Tuning a minibinder against a Vgr related protein

The starting design is a helical minibinder of 66 residues that rests its first two helices, and the loop between them, against a Vgr related protein from Phenylobacterium sp.

Target sequence: MNPLALRWLTAAEQALVRQVFGAGIRPERVRILAQPVFPRPFTPGSAGIVYPVAQSLTDFSQGRLSDQATFIHEMTHVWQAQRGVILPLAKLRAGDSEAAYRYDLDRQAFPEMNIEQQASLVEHHFVLQRQDELLTGRKPPFASQRYEALRSWWFTP

Starting binder sequence: DDDDDDEIDDKLFEAVIEMLRKKYKSNGGKYPYISHEEFVKLQKELVELWPKLDDEYYRRRRRRRQ

Backbone model:
């Protein structure tokens, strides 16, 4: 995208997001801002996602798995905001270190995780599901029973 | 109401766009990324903005309900 370009999510992006979150998210009012000021994606609230120009695409659903994974990570923040999380405050509390993104499924339930741990888990779940579909041609269930059991925390039928 | 929360988030996103646009112009339209410290400062500014937007929203909501 061009610097300071603004767009709505595409229909294909909305469909991808609905596969992950089901009825738990309203993606139709989300925008993408491409900008040359901040070098990482971030999501200030439910209204849109800020991307570096270099990482921006006209349709993330048509990107590489890594592009889709980052997009799902940021859309998890949109989902959190739609559930009442004040993302700038929660981000300051979580920090930006590697440790802020690391979760432990043996010690934490999903609601006990910070916003970045939650977004990382949803992203990892998405990646594992897509890799299983690409390798086997199957959609569900994928091989990791631990990750599959957690989907109910963010997916609403 | 989900629509009311969307309005606050819309205004917050507009504030982010304006902050980034000003920073881009002040750099002469060049690409010096802001530092981590400047990003933290941006987050603090958004947090300070949130109570003002929320207070304006509740005042309008009470007027519409009455």
């Amino acid at each position: 995208m061009n610097p300071l370009a603004l767009r709505w999510l595409t229909a294909a992006e909305q469909a991808l997001v609905r596969q992950v979150f089901g009825a738990g998210i309203r993606p139709e009012r989300v925008r993408i801002l491409a900008q040359p000021v901040f070098p990482r994606p971030f999501t200030p609230g439910s209204a849109g996602i800020v991307y570096p120009v270099a990482q921006s695409l006209t349709d993330f659903s048509q990107g590489r798995l890594s592009d889709q994974a980052t997009f799902i990570h940021e859309m998890t923040h949109v989902w959190q905001a739609q559930r009442g999380v004040i993302l700038p405050l929660a981000k300051l509390r979580a920090g930006d270190s590697e440790a802020a993104y690391r979760y432990d499924l043996d010690r934490q339930a999903f609601p006990e995780m910070n916003i970045e741990q939650q977004a990382s888990l949803v992203e990892h779940h998405f990646v594992l599901q897509r890799q299983d579909e690409l390798l086997t041609g199957r959609k569900p269930p994928f091989a990791s029973q631990r990750y599959e059991a957690l989907r109910s925390w963010w997916f609403t039928p | 109401d989900d629509d009311d929360d969307d309005e606050i988030d819309d205004k917050l996103f507009e504030a982010v766009i304006e902050m980034l646009r000003k920073k881009y112009k002040s750099n002469g339209g060049k690409y010096p990324y802001i530092s981590h410290e400047e990003f933290v400062k941006l987050q603090k500014e958004l947090v300070e903005l949130w109570p003002k937007l929320d207070d304006e929203y509740y005042r309008r909501r009470r007027r519409r309900r009455q």

Every structure here, like every gain, loss or tie, is computed rather than measured.

On the binder's first helix, D6 and D10 form salt bridges with target arginines, while F13, V16, I17 and L20 make a nonpolar face. The binder's loop follows target residues P36 to P39, and its second helix covers target F42 and the patch around P88 and L92.

Is predicted binding preserved, improved, or reduced following V to L at position 16, F to Y at position 39 and L to H at position 46? Reduced. In the starting design, these binder positions cover nonpolar target residues: 16 meets F42 and P44, 39 meets F38 and F42, and 46 meets P88. The variant cannot be placed reliably. Added bulk or polarity may spoil the fit, but no single substitution can be blamed.

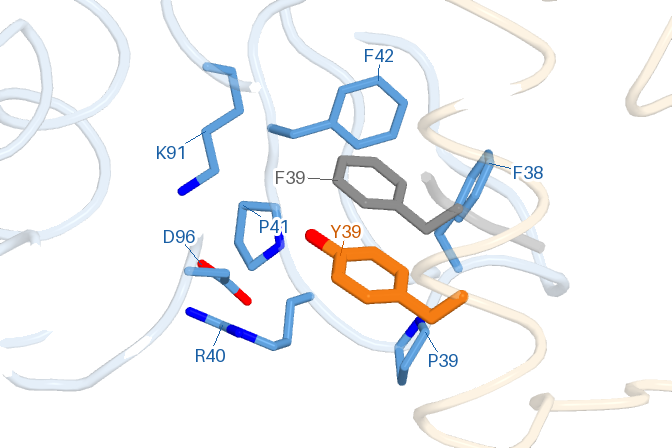
F to Y at position 39, with the old side chain gray, the new one orange, and target residues including F38, F42 and K91 blue. Only one of the repeated predictions is pictured each time, with dashes for its possible hydrogen bonds; some don't hold up in repeat predictions, and the text doesn't count them.

Does Y to F at position 33 improve binding, or is it a liability? Neither; it is predicted to be neutral. The binder's loop tyrosine lies against target P36 through P39, whereas phenylalanine finds no lasting contact. That packing seems dispensable, and the starting design stays.

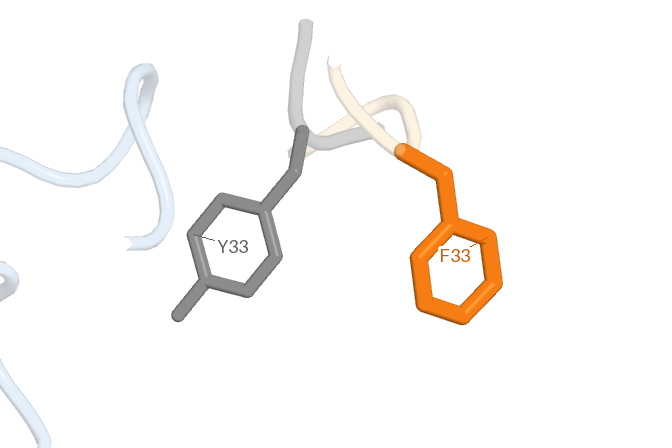
Y to F at position 33, with the old binder laid onto the new pose and no target residue near enough to draw.

Would ordering V to R at position 47 give me a better binder than I have now? No, a worse one is predicted. The valine, on the second helix, sits against target P88 and L89, and with arginine no dependable pose emerges. A long, charged side chain probably suits this nonpolar patch poorly.

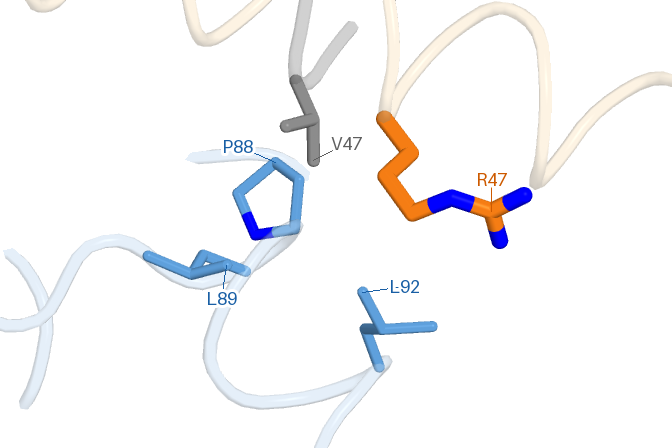
V to R at position 47, beside target P88, L89 and L92.

Would D to E at position 2, L to I at position 20 and F to L at position 39 hurt the binder's grip? No, binding is expected to hold steady. Binder position 2, previously free, now grazes target R26. Binder I20 keeps the leucine's contacts with target Q35 and V37 and adds F38 and V50, while binder L39 keeps target F38 but gives up F42 and K91. Gains and losses may cancel, and none of the substitutions is kept.

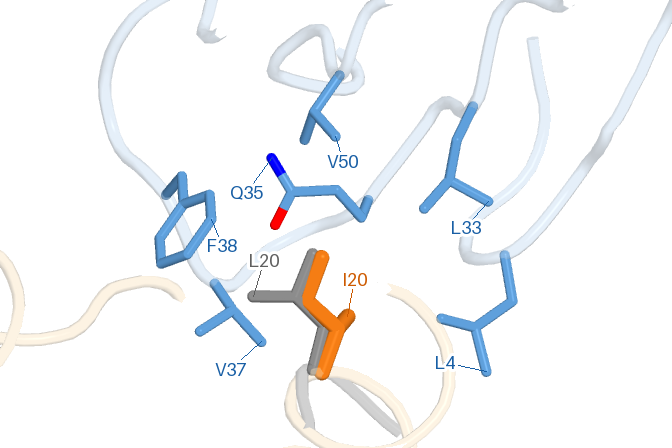
L to I at position 20, among target Q35, V37, F38 and V50.

What happens to predicted binding after L to V at position 12, K to M at position 44 and L to D at position 46? It falls sharply, and the variant has no trustworthy pose. Originally, binder L12 brushes target P44 and P88, binder K44 lies on target L92, and binder L46 covers target P88. A charged aspartate against that proline is a plausible cause, though this trial does not isolate it.

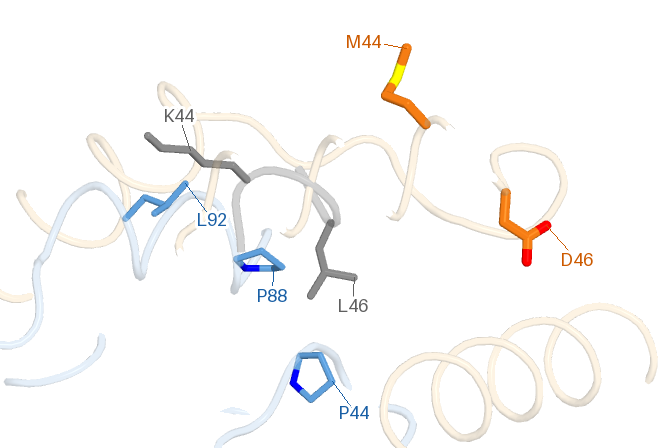
L to D at position 46 and K to M at position 44, laid onto the earlier design's pose near target P44, P88 and L92.

Do D to E at position 6, F to T at position 13 and F to W at position 39 improve binding, or are they a liability? They are a large predicted liability. Binder D6 originally pairs with target R26 and R29, and binder F13 spreads over target L6, R31, A47 and G48. The new contacts cannot be modelled with confidence. Threonine may be too small and polar for its site, or tryptophan too bulky beside target F38 and F42.

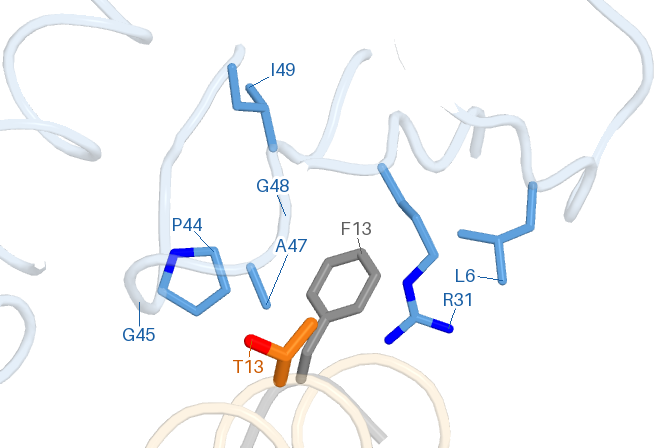
F to T at position 13, near target L6, R31, A47 and G48.

Would ordering D to G at position 9 give me a better binder? No, an equivalent one by prediction. The aspartate, on the first helix, hydrogen bonds with target S46, while glycine only skims target S46 and A47. Those bonds may add little over bonds to water. The starting design remains the best design so far.

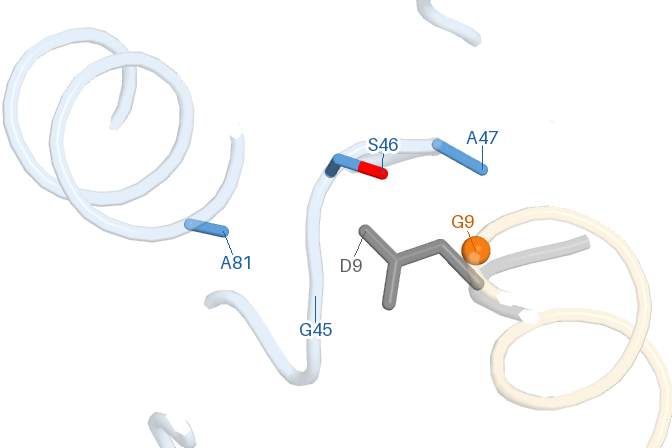
D to G at position 9, beside target G45, S46 and A47.

Would Q to L at position 43 hurt the binder's grip? No, it is predicted to improve it. The glutamine, on the second helix, touches target P88 and L92; leucine keeps both and also reaches target F42 and K91. A nonpolar side chain likely fits this greasy patch better than an amide. Binder L46 also gains target F42, though binder L42 loses it and binder D6 loses its salt bridge to target R26. The leucine is carried forward.

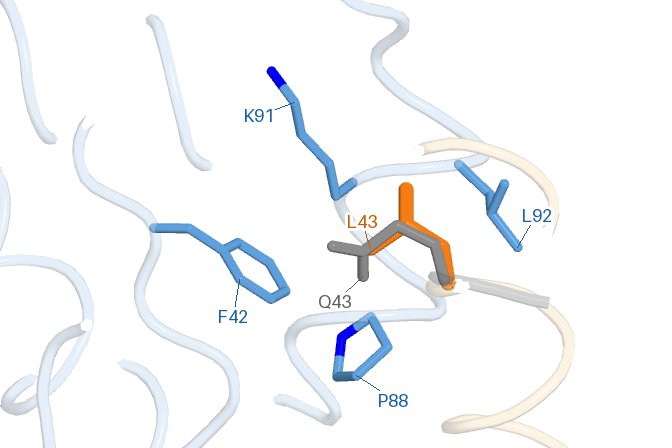
Q to L at position 43, among target F42, P88, K91 and L92.

Is predicted binding preserved, improved, or reduced following Y to F at position 24? Preserved. Late in the first helix, either ring lies against target P3, P36 and V37, suggesting that the hydroxyl contributes little. The substitution is not adopted.

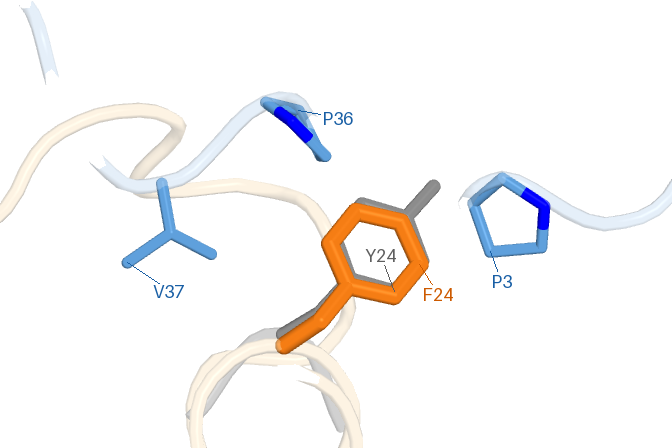
Y to F at position 24, beside target P3, P36 and V37.

Does L to K at position 20 improve binding, or is it a liability? It is predicted to be a severe liability. The leucine nestles against target Q35 and V37, and the lysine variant has no reliable placement. Since isoleucine is tolerated here alongside other substitutions, the likely problem is burying a charge.

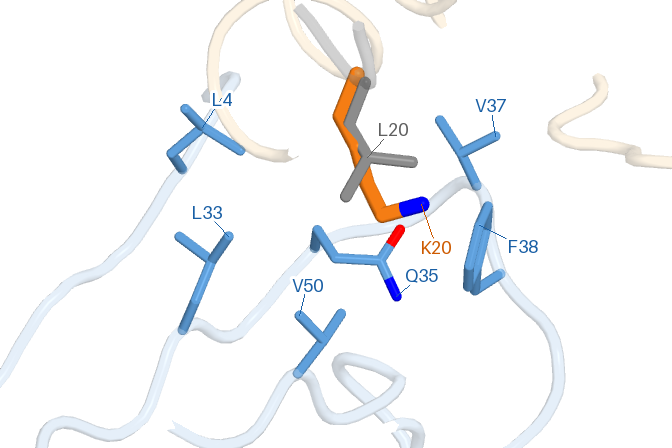
L to K at position 20, near target L33, Q35, V37 and F38.

Would ordering Y to R at position 24 give me a better binder than the best design so far? Yes, a better one is predicted. Arginine gives up the ring's packing on target P3, P36 and V37 and only grazes P3. Elsewhere, binder V16 and M19 gain target F38, and binder L20 replaces binder R21 against target L4. The benefit may come from the helix settling differently, since the arginine's own contacts do not explain it. It is carried forward with binder L43.

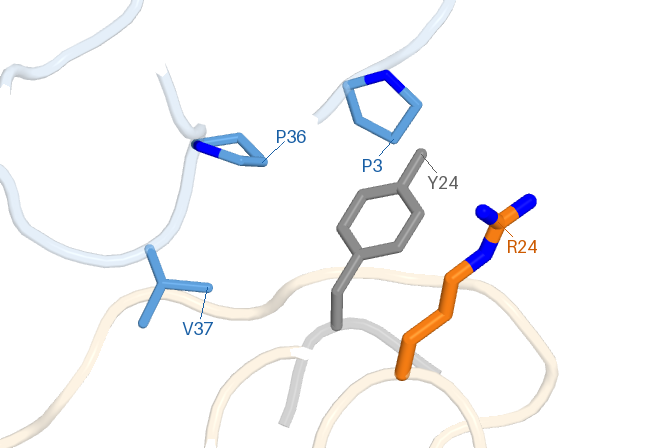
Y to R at position 24, beside target P3, P36 and V37.

Would R to L at position 65 loosen the binder's grip? No, modelled binding holds steady. This residue on the third helix trades contact with target G84 for neighbouring R83, apparently an even exchange. The arginine stays.

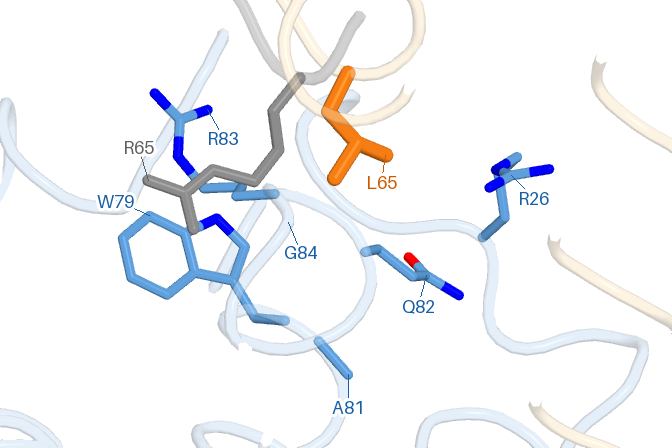
R to L at position 65 near target R83 and G84, with the old binder laid onto the new pose.

Is predicted binding preserved, improved, or reduced following D to R at position 2, D to R at position 5 and F to L at position 13? Improved. Neither aspartate has a stable target contact, but binder R5 now hydrogen bonds to the backbone of target A81 and V85, a job suited to arginine's reach. Binder R2 lies against target R26 despite their like charges. The smaller binder L13 keeps only target A47, and binder I17 takes over its contact with target L33. The new hydrogen bonds may help, but the credit cannot be divided, and all three substitutions are carried forward.

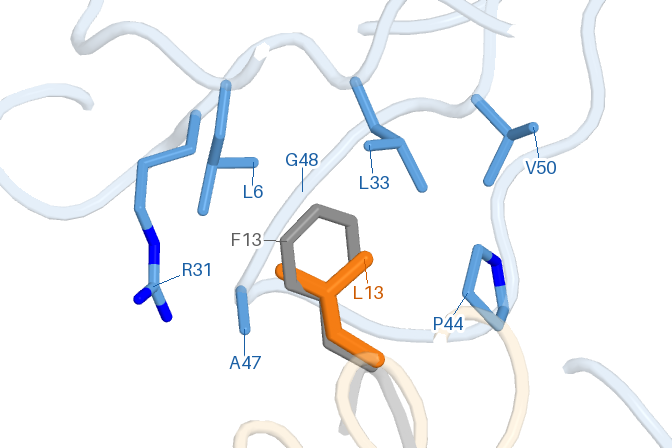
F to L at position 13, near target L6, R31, L33 and A47.

Does K to R at position 23 improve binding, or is it a liability? Neither; the computed effect is neutral. Both long, positive side chains reach from the first helix to target V37, so little changes and the lysine stays.

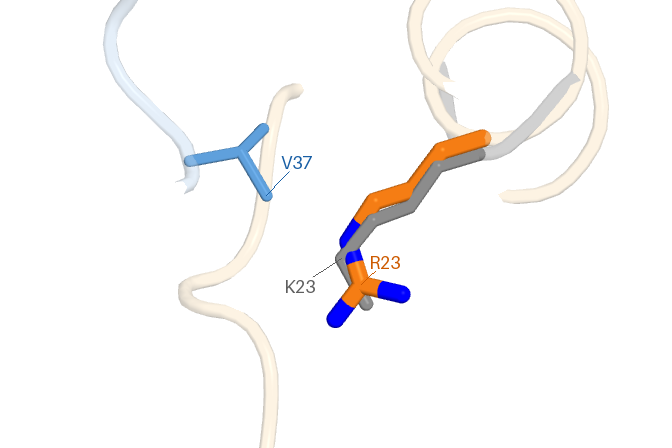
K to R at position 23, beside target V37.

Would ordering F to M at position 39 give me a better binder? No, an equivalent one is expected. Methionine keeps target F38 and F42 and loses K91, so a flexible nonpolar chain seems able to stand in for the ring. The phenylalanine is retained.

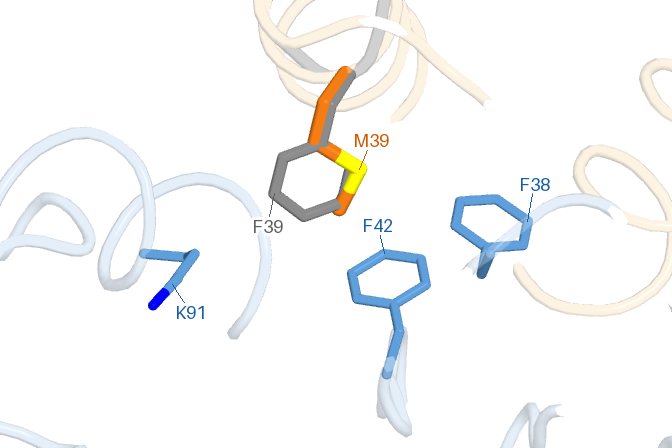
F to M at position 39, among target F38, F42 and K91.

Would L to Y at position 42 hurt the binder's grip? Yes, it is predicted to weaken binding. Either residue reaches from the second helix to target F38. With tyrosine, binder Y33 gains target F38, but binder L12 loses target P44 and binder Y31 loses target P3. The larger ring may nudge the binder out of its best fit, and the leucine stays.

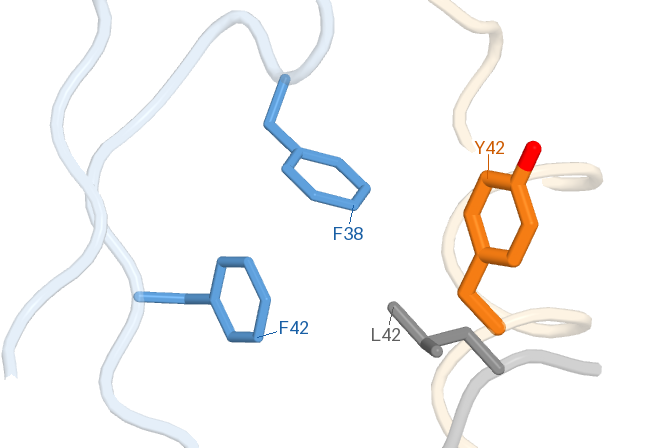
L to Y at binder position 42, beside target F38 and F42.

The best design overall combines D to R at positions 2 and 5, F to L at position 13, Y to R at position 24 and Q to L at position 43. It is predicted to bind far better than the starting design, with a confidently modelled interface.

Final binder sequence: DRDDRDEIDDKLLEAVIEMLRKKRKSNGGKYPYISHEEFVKLLKELVELWPKLDDEYYRRRRRRRQ

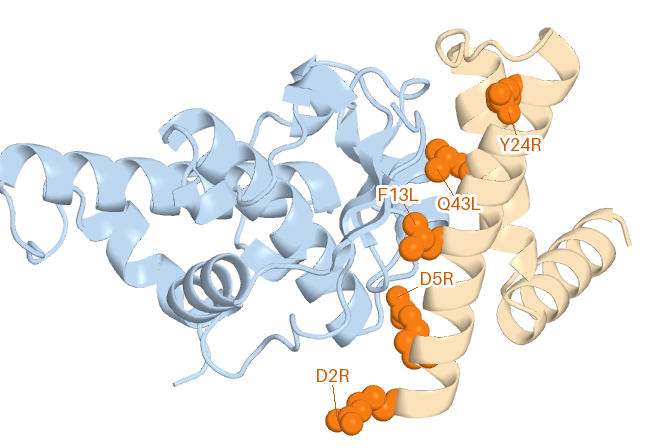
The whole final complex, with the target pale blue, the binder pale orange, and side chains that differ from the start as orange spheres.

The predictions favor a nonpolar binder face over target V37, F38, F42, P88 and L92. Binder positions 16, 20, 39, 42, 43, 46 and 47 carry it, with leucine favored over glutamine at 43, an aliphatic residue at 20, and phenylalanine or methionine at 39. Around it, binder I34 makes a backbone hydrogen bond with target V37, and binder D10 pairs with target R31. Arginine is favored at binder position 24, and at 2 and 5 as a set with leucine at 13.

The predictions argue against putting charge into that face, as with lysine at binder position 20 or arginine at 47, and against tyrosine at 42. Polar residues at 13 and 46, and tyrosine or tryptophan at 39, also deserve caution, though they appear only alongside other substitutions.